# Minibinder design against mitochondrial monothiol glutaredoxin-5

The target was mitochondrial monothiol glutaredoxin-5 from saccharomyceta.

Target sequence: MFSRTAFSALAGQALRPRRNPLLSPRFAQLQKSFLSTETRQAIDKAVASAPVVLFMKGTPETPQCGFSRASIQILGLQGVNPEKFTAFNVLEDEELRAGIKEYSEWPTIPQLYVNKEFVGGTDIMMSMHQDGSLAKLLEEQDVLVPAEGESDGSSSS

Starting minibinder: MEIRDPGFARRARRHLREAERLAPRHGDEARNLFLMVYLHAEYEEELERLLREAGVPEREIDDVIFNGRAYFEGDDAYATLRYRGREFRLRFRQ

Predicted complex (target, then binder):
């Protein structure tokens, strides 16, 4: 039984004192640059690492929240090709967890990207799953498991 | 339970418009989910604390929120969460 989380996760982050009310325009500009260049570049690489990328809480094998579990289930039902899919567990990296929300300008986890384009969170995925638009997107982006020997159903697709 | 947040309904409506742009062919159930997910994102710690104090196991908290109901009434937003026959009502008011 090996755990990479046995490292001291109790490195105490002292409670931040209340924000100093003496903010200047220079400090306001620094706050607008919340997402560091290094973090943005790392997220760019993560989003580009596979045609289908999911930022989630936990892993596809062990989702750590109901929203992430639902997202993984939807991708499985859609038949996303596992060779074209990668997930990132935001619980392993707090900078990633905060950064991905700023990167997408979307406040929730999980987040789905298809061919580097942000699609949405669990709520969007469920809506698109129910109305068929997710299946259409995934088929158009060529990220589904090939239908070997089954292409002659209703079309030459 | 009442939470004073004069701008909450406006911000929630903005998020709803953004979600509807991403999912333009959504139904009423999807619209409700957009609101519940946003509400959780805005009040994550408060909602999770409320549910933990009510005895909801950690692993079920997001599912309870996921299945909640939300709506607007004027400048106020309302949500109802349910767990094992118990009901938790929230109002986000001016």
């Amino acid at each position: 039984m090996f755990s990479r989380t046995a490292f001291s996760a109790l490195a105490g982050q002292a409670l931040r004192p209340r924000r100093n009310p003496l903010l200047s325009p220079r400090f306001a500009q620094l706050q607008k640059s919340f997402l560091s260049t290094e973090t943005r570049q790392a997220i760019d690489k993560a989003v580009a690492s596979a045609p289908v990328v999911l930022f989630m809480k936990g892993t596809p094998e062990t989702p750590q929240c109901g929203f992430s579990r639902a997202s993984i289930q939807i991708l499985g039902l859609q038949g996303v090709n596992p060779e074209k899919f990668t997930a990132f567990n935001v619980l392993e990296d707090e900078e990633l967890r905060a950064g991905i929300k700023e990167y997408s300008e979307w406040p929730t986890i999980p987040q789905l990207y298809v061919n580097k384009e942000f699609v949405g969170g669990t709520d969007i995925m469920m809506s698109m799953h129910q109305d068929g638009s997710l299946a259409k997107l995934l088929e158009e982006q060529d990220v589904l498991v090939p239908a070997e020997g089954e292409s002659d159903g209703s079309s030459s697709s | 339970m009442e939470i004073r947040d004069p701008g909450f309904a406006r911000r929630a409506r903005r998020h709803l418009r953004e979600a509807e742009r991403l999912a333009p062919r959504h139904g009423d159930e999807a619209r409700n989910l957009f609101l519940m997910v946003y509400l959780h994102a805005e009040y994550e710690e408060e909602l999770e604390r409320l549910l933990r104090e009510a005895g909801v196991p950690e692993r079920e908290i997001d599912d309870v929120i996921f299945n909640g109901r939300a709506y607007f009434e004027g400048d106020d937003a309302y949500a109802t969460l349910r767990y094992r026959g118990r009901e938790f009502r929230l109002r986000f008011r001016q």

All structures and effects on binding were computed, and none was tested by experiment.

1. The first candidate carried F34I in the binder's second helix, where the phenylalanine had rested against target D123, I124 and S127. The resulting binder was predicted to hold the target more loosely than the running best, which was the starting design. Isoleucine kept only the contact with D123. The shorter, branched side chain probably could not cover as much of the target helix as the ring had, and F34 was retained.

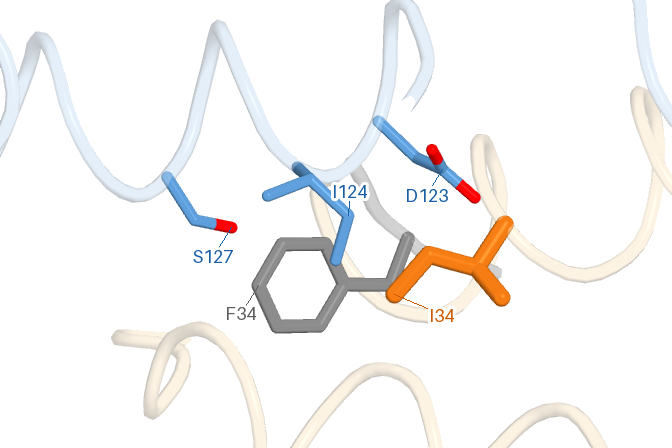
F34I beside target D123, I124 and S127, with the old side chain in gray, the new one in orange and target residues in blue. Throughout, dashed lines are the polar contacts of just the one model drawn; some don't hold up in repeat predictions, and the text doesn't count them.

2. The substitution E44Q changed a glutamate in the binder's third helix that had formed salt bridges with target K57 and R97. With it, the modelled complex appeared about as stable as the running best. Glutamine gave up both salt bridges but made a hydrogen bond to K57. A neutral polar group of similar length therefore seemed an adequate partner for this basic patch, though it offered no advantage, and E44 stayed.

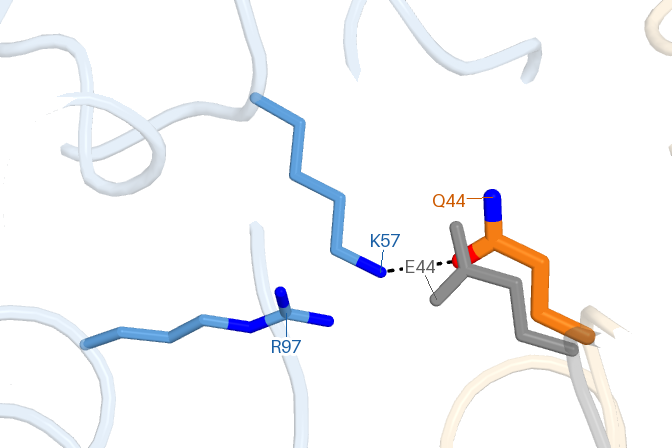
E44Q with target K57 and R97, the old binder overlaid on the new pose.

3. The next candidate was A41L, at a second-helix alanine whose methyl group had sat against target T108. The substitution was predicted to strongly disfavor complex formation. The variant could not be placed reliably on the target, so its contacts were unknown. If alanine already filled the space beside T108, leucine's three extra carbons would have held the helix away from the surface. The substitution was dropped.

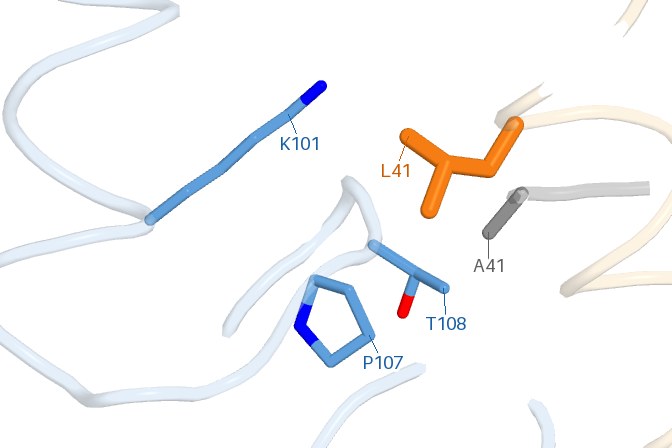
A41L near target K101, P107 and T108.

4. A19I enlarged an alanine in the binder's first helix that had only grazed target W106 and I124. Once it was introduced, the computed interaction weakened. Isoleucine did pack against target D123 and I124, but the binder shifted, and its L22 and F34 both lost contact with I124. The added bulk apparently gained its own contacts by displacing those of its neighbors, and A19 was kept.

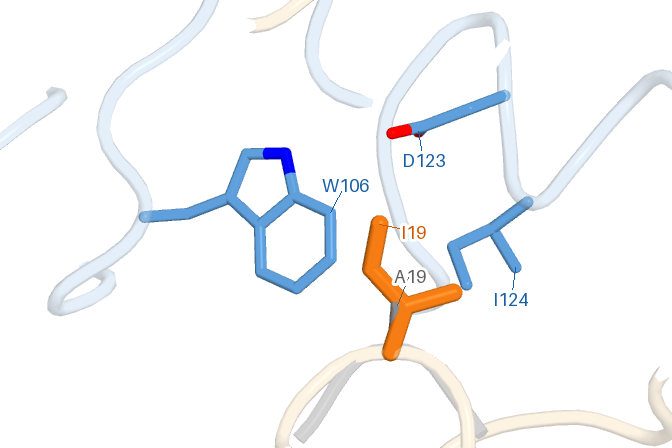
A19I among target W106, D123 and I124.

5. A19Y put an aromatic ring at the same position, in place of the methyl group at the edge of target W106 and I124. Binding was expected to decrease sharply relative to the running best. No dependable binding pose emerged. As with isoleucine, crowding was the likely cause, this time from a larger and more rigid side chain. It was not carried forward.

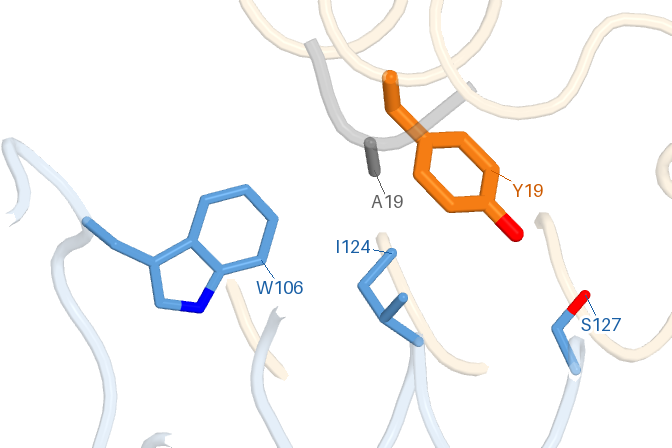
A19Y with target W106, I124 and S127, the variant overlaid on the earlier design's pose.

6. I65V removed one carbon from a residue in the binder's fourth helix that had made no consistent contact with the target. The candidate was predicted to bind about as tightly as the running best. Valine packed against target F67, but this brought no evident benefit. The position may have been too peripheral for an exchange between similar hydrophobic residues to matter, and the binder kept I65.

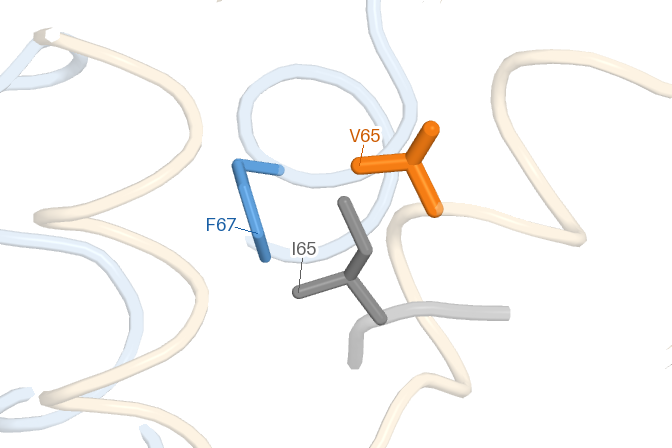
Binder substitution I65V beside target F67.

7. E44M replaced the binder glutamate that had paired with target K57 and R97. The complex carrying it appeared far less stable in the model than the running best, and the binder's placement became uncertain. Methionine has a similar reach to glutamate and glutamine, but no charge and little capacity for hydrogen bonding. Since glutamine had been tolerated, the loss of a polar partner for the basic patch was a likelier explanation than the loss of charge alone. E44 again remained.

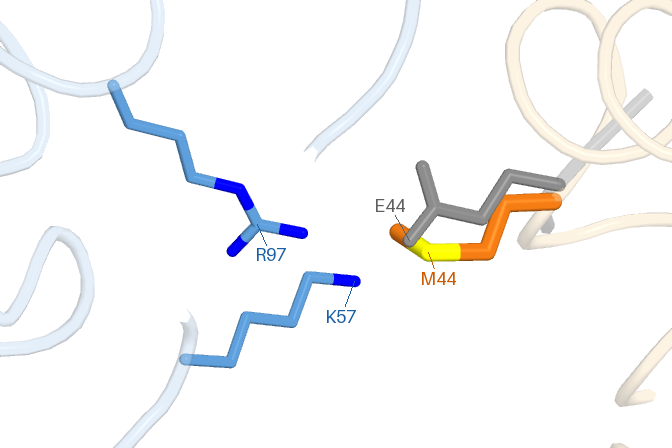
E44M facing target K57 and R97.

8. A23R lengthened a residue in the loop after the binder's first helix, where alanine had just brushed target I124 and S127. The substitution was predicted to leave complex formation essentially unaffected. Arginine nevertheless packed against target I124, S127 and M128, hydrogen-bonded to S127 and S133, and formed a salt bridge with D131. These contacts did not explain the level outcome, although the cost of ordering a flexible side chain and stripping away its water may have offset them. A23 was retained.

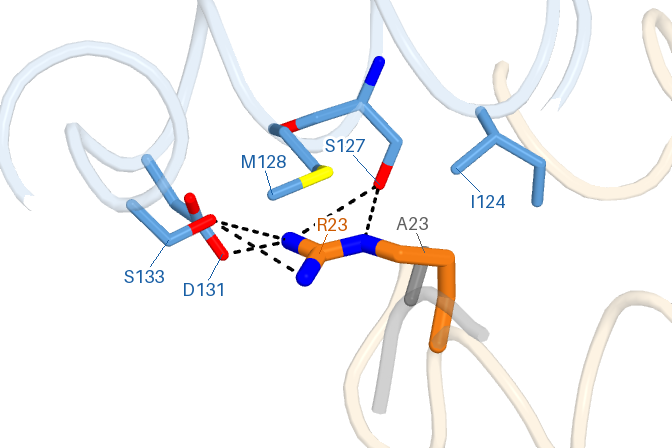
A23R alongside target I124, S127, M128, D131 and S133.

9. A41F placed a ring where the binder's alanine had met target T108. With this substitution, the predicted interaction weakened greatly. As with leucine, modelling gave no trustworthy pose. An aliphatic and an aromatic replacement had now behaved alike, which suggested that the site lacked room for a large side chain of either shape. The candidate was set aside.

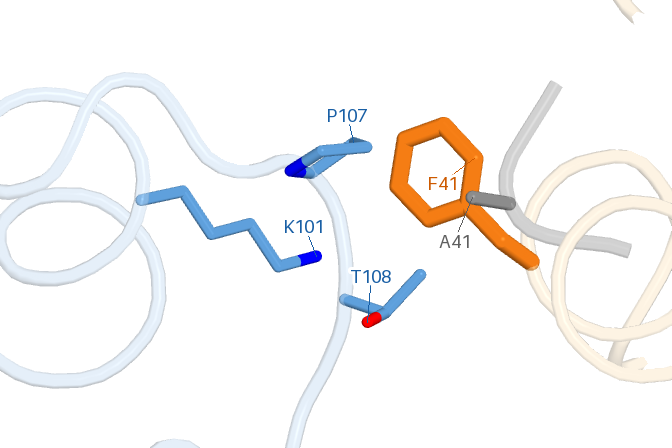
A41F near target K101, P107 and T108.

10. A19N tried a polar amide in place of the binder alanine lying just within reach of target W106 and I124. Binding was expected to fall well below that of the running best, and the variant found no convincing position on the target. Asparagine is much smaller than tyrosine but still larger than alanine, and its amide may have been left without partners in hydrophobic surroundings. It also favors helices less than alanine does. The alanine stayed, having outperformed all three replacements.

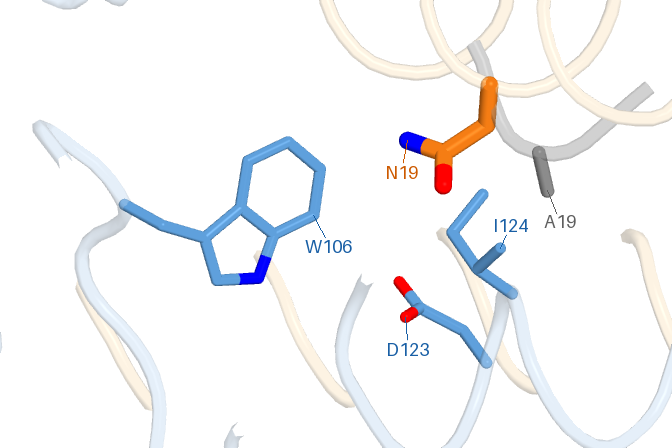
A19N among target W106, D123 and I124.

11. H15R changed a histidine in the binder's first helix that had packed against target W106 and P107. The resulting candidate was predicted to be a looser binder than the running best. Its pose was too uncertain for new contacts to be assigned. A compact ring plausibly suited the tryptophan and proline better than a long, charged chain did, and H15 was kept.

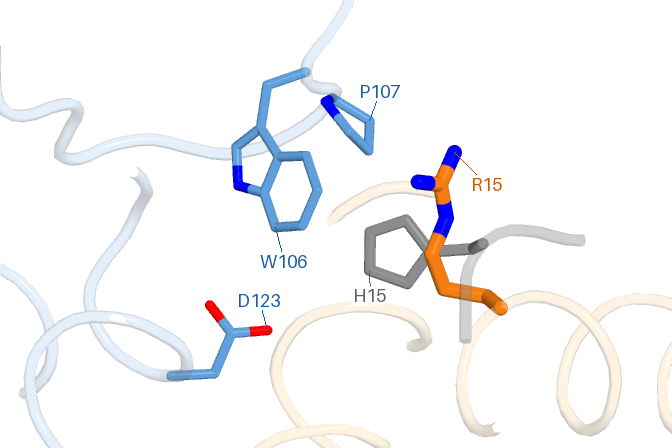
H15R with target W106, P107 and D123.

12. R25Y altered the loop between the binder's first two helices, where arginine had made only marginal contact with target D131. Carrying this substitution, the modelled complex appeared more stable than the running best. Tyrosine itself only skimmed target S127 and D131, so direct contacts did not account for the gain. An effect on the shape of the loop was possible but not established. The R25Y candidate became the running best.

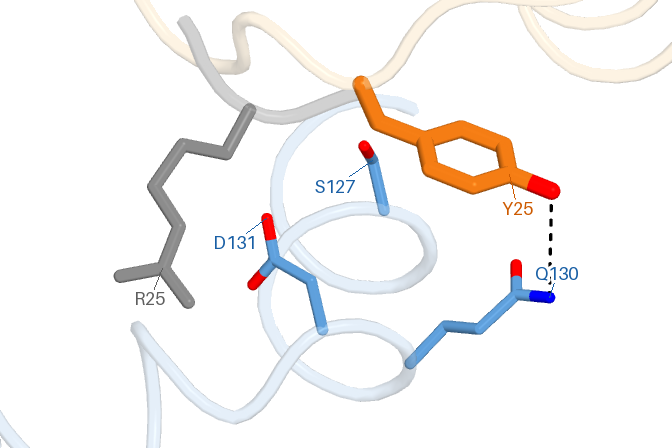
R25Y near target S127, Q130 and D131.

13. V37N was made on the R25Y design, at a second-helix valine that had packed against target F67, T108 and D123. The substitution was predicted to favor complex formation. Asparagine gave up the D123 contact, still packed against F67 and T108, and added a hydrogen bond to the backbone of target I109. Valine's side chain cannot make such a bond, so satisfying that backbone group was a likely source of the gain.

The surrounding contacts also changed and may have contributed. Binder E18, A19 and Y25 settled against target W106, I124 and D131, respectively. Binder H15 and L22 lost their packing against W106, and H15 lost a hydrogen bond to target D123. V37N joined R25Y in the running best.

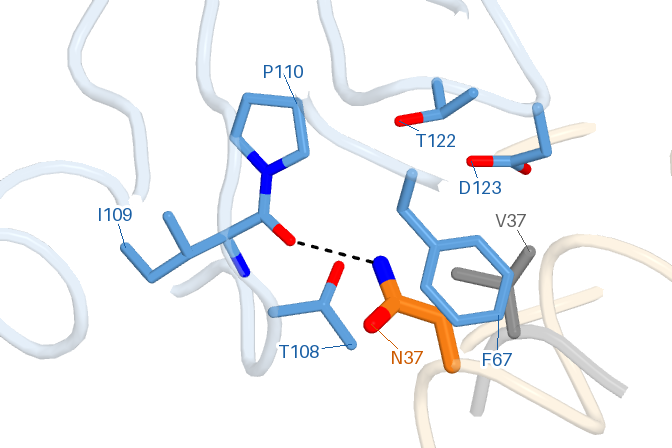
V37N with target F67, T108, I109, P110, T122 and D123.

14. E18R reversed the charge of a first-helix residue that, in the design carrying R25Y and V37N, had lain against target W106. Once it was introduced, the computed interaction strengthened. Arginine kept the W106 contact, extended to target F118, and hydrogen-bonded to the backbone of target S104 and E105. Its guanidinium group can donate to backbone carbonyls, as glutamate cannot, and its long chain suits aromatic neighbors. These gains apparently outweighed the loss of binder H26's hydrogen bond to target S127 and of binder L33's contact with target F67. E18R was carried forward.

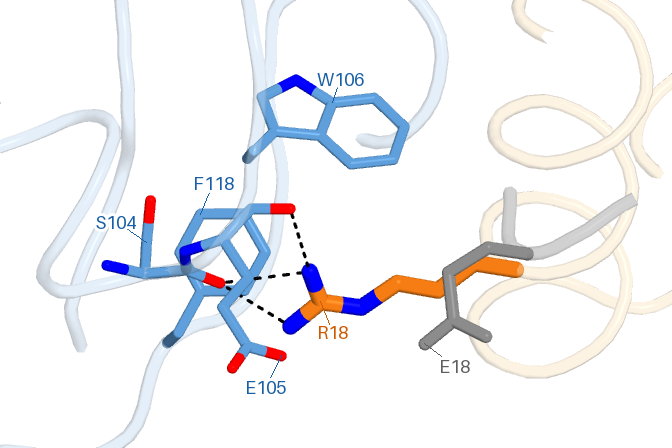
E18R with target S104, E105, W106 and F118.

15. A41S added a hydroxyl to the binder alanine that, in the running best, only lightly touched target K101, P107 and T108. Binding was expected to stay about level with the running best. Serine formed hydrogen bonds to K101 and to the backbone of P107. It was evidently small enough to fit, unlike leucine and phenylalanine, but its new bonds may only have repaid the cost of removing water from the hydroxyl. A41 was retained.

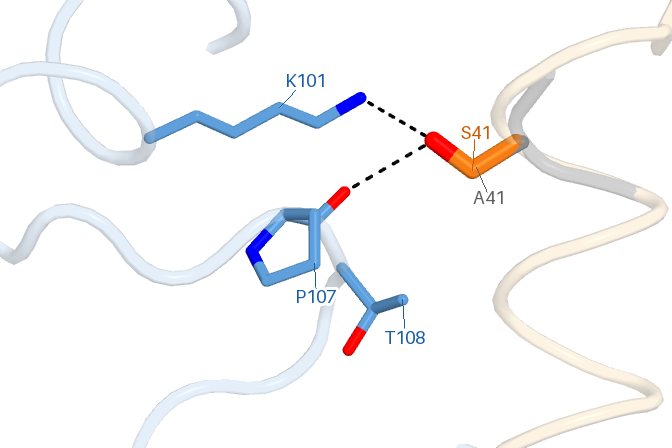
A41S near target K101, P107 and T108.

The best design overall was candidate 14, which combined E18R, R25Y and V37N. It was predicted to bind far better than the starting design, and its interface was modelled with confidence.

Final minibinder: MEIRDPGFARRARRHLRRAERLAPYHGDEARNLFLMNYLHAEYEEELERLLREAGVPEREIDDVIFNGRAYFEGDDAYATLRYRGREFRLRFRQ

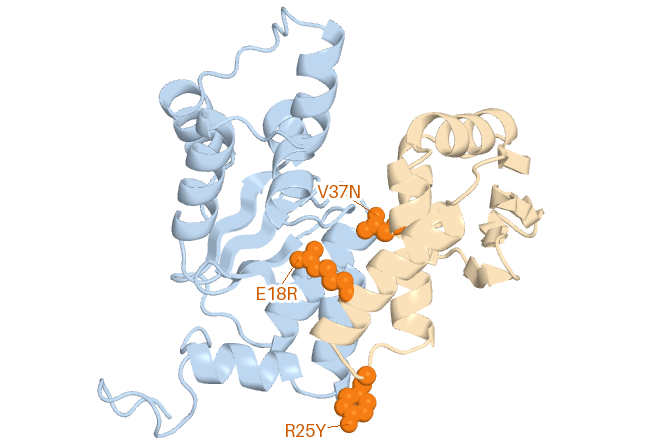
The whole final complex, with the target in pale blue, the binder in pale orange and the side chains that differ from the start as orange spheres.

The predictions favored a binder that combined close packing with hydrogen bonds to the target's backbone. Asparagine at binder position 37 reached the backbone of target I109 while packing against F67 and T108. Arginine at binder position 18 reached the backbone of target S104 and E105 while lying against W106 and F118. Rings were preferred over the alternatives tried at three binder positions: H15 on target P107, F34 on target W106, P107 and D123, and, for unclear reasons, Y25 beside target S127 and D131. Binder position 44 needed a polar partner for the target's K57 and R97 patch, with glutamate and glutamine serving about equally.

Other parts of the final interface were never varied, so their preferences remained unknown. Binder L22, H26, A30 and L33 covered the target helix around D123 to S127, Y38 lay on target P107 and T108, and M36 and F66 met target F67. Binder D62 packed against target C65, and D63 formed a salt bridge with target R69.

The predictions argued for keeping alanine at binder position 19 and alanine or serine at 41. They weighed most heavily against tyrosine or asparagine at 19, bulky side chains at 41 and a nonpolar one at 44. Extra contacts alone were a poor guide, since those made by A23R, I65V and A41S brought no predicted gain in binding.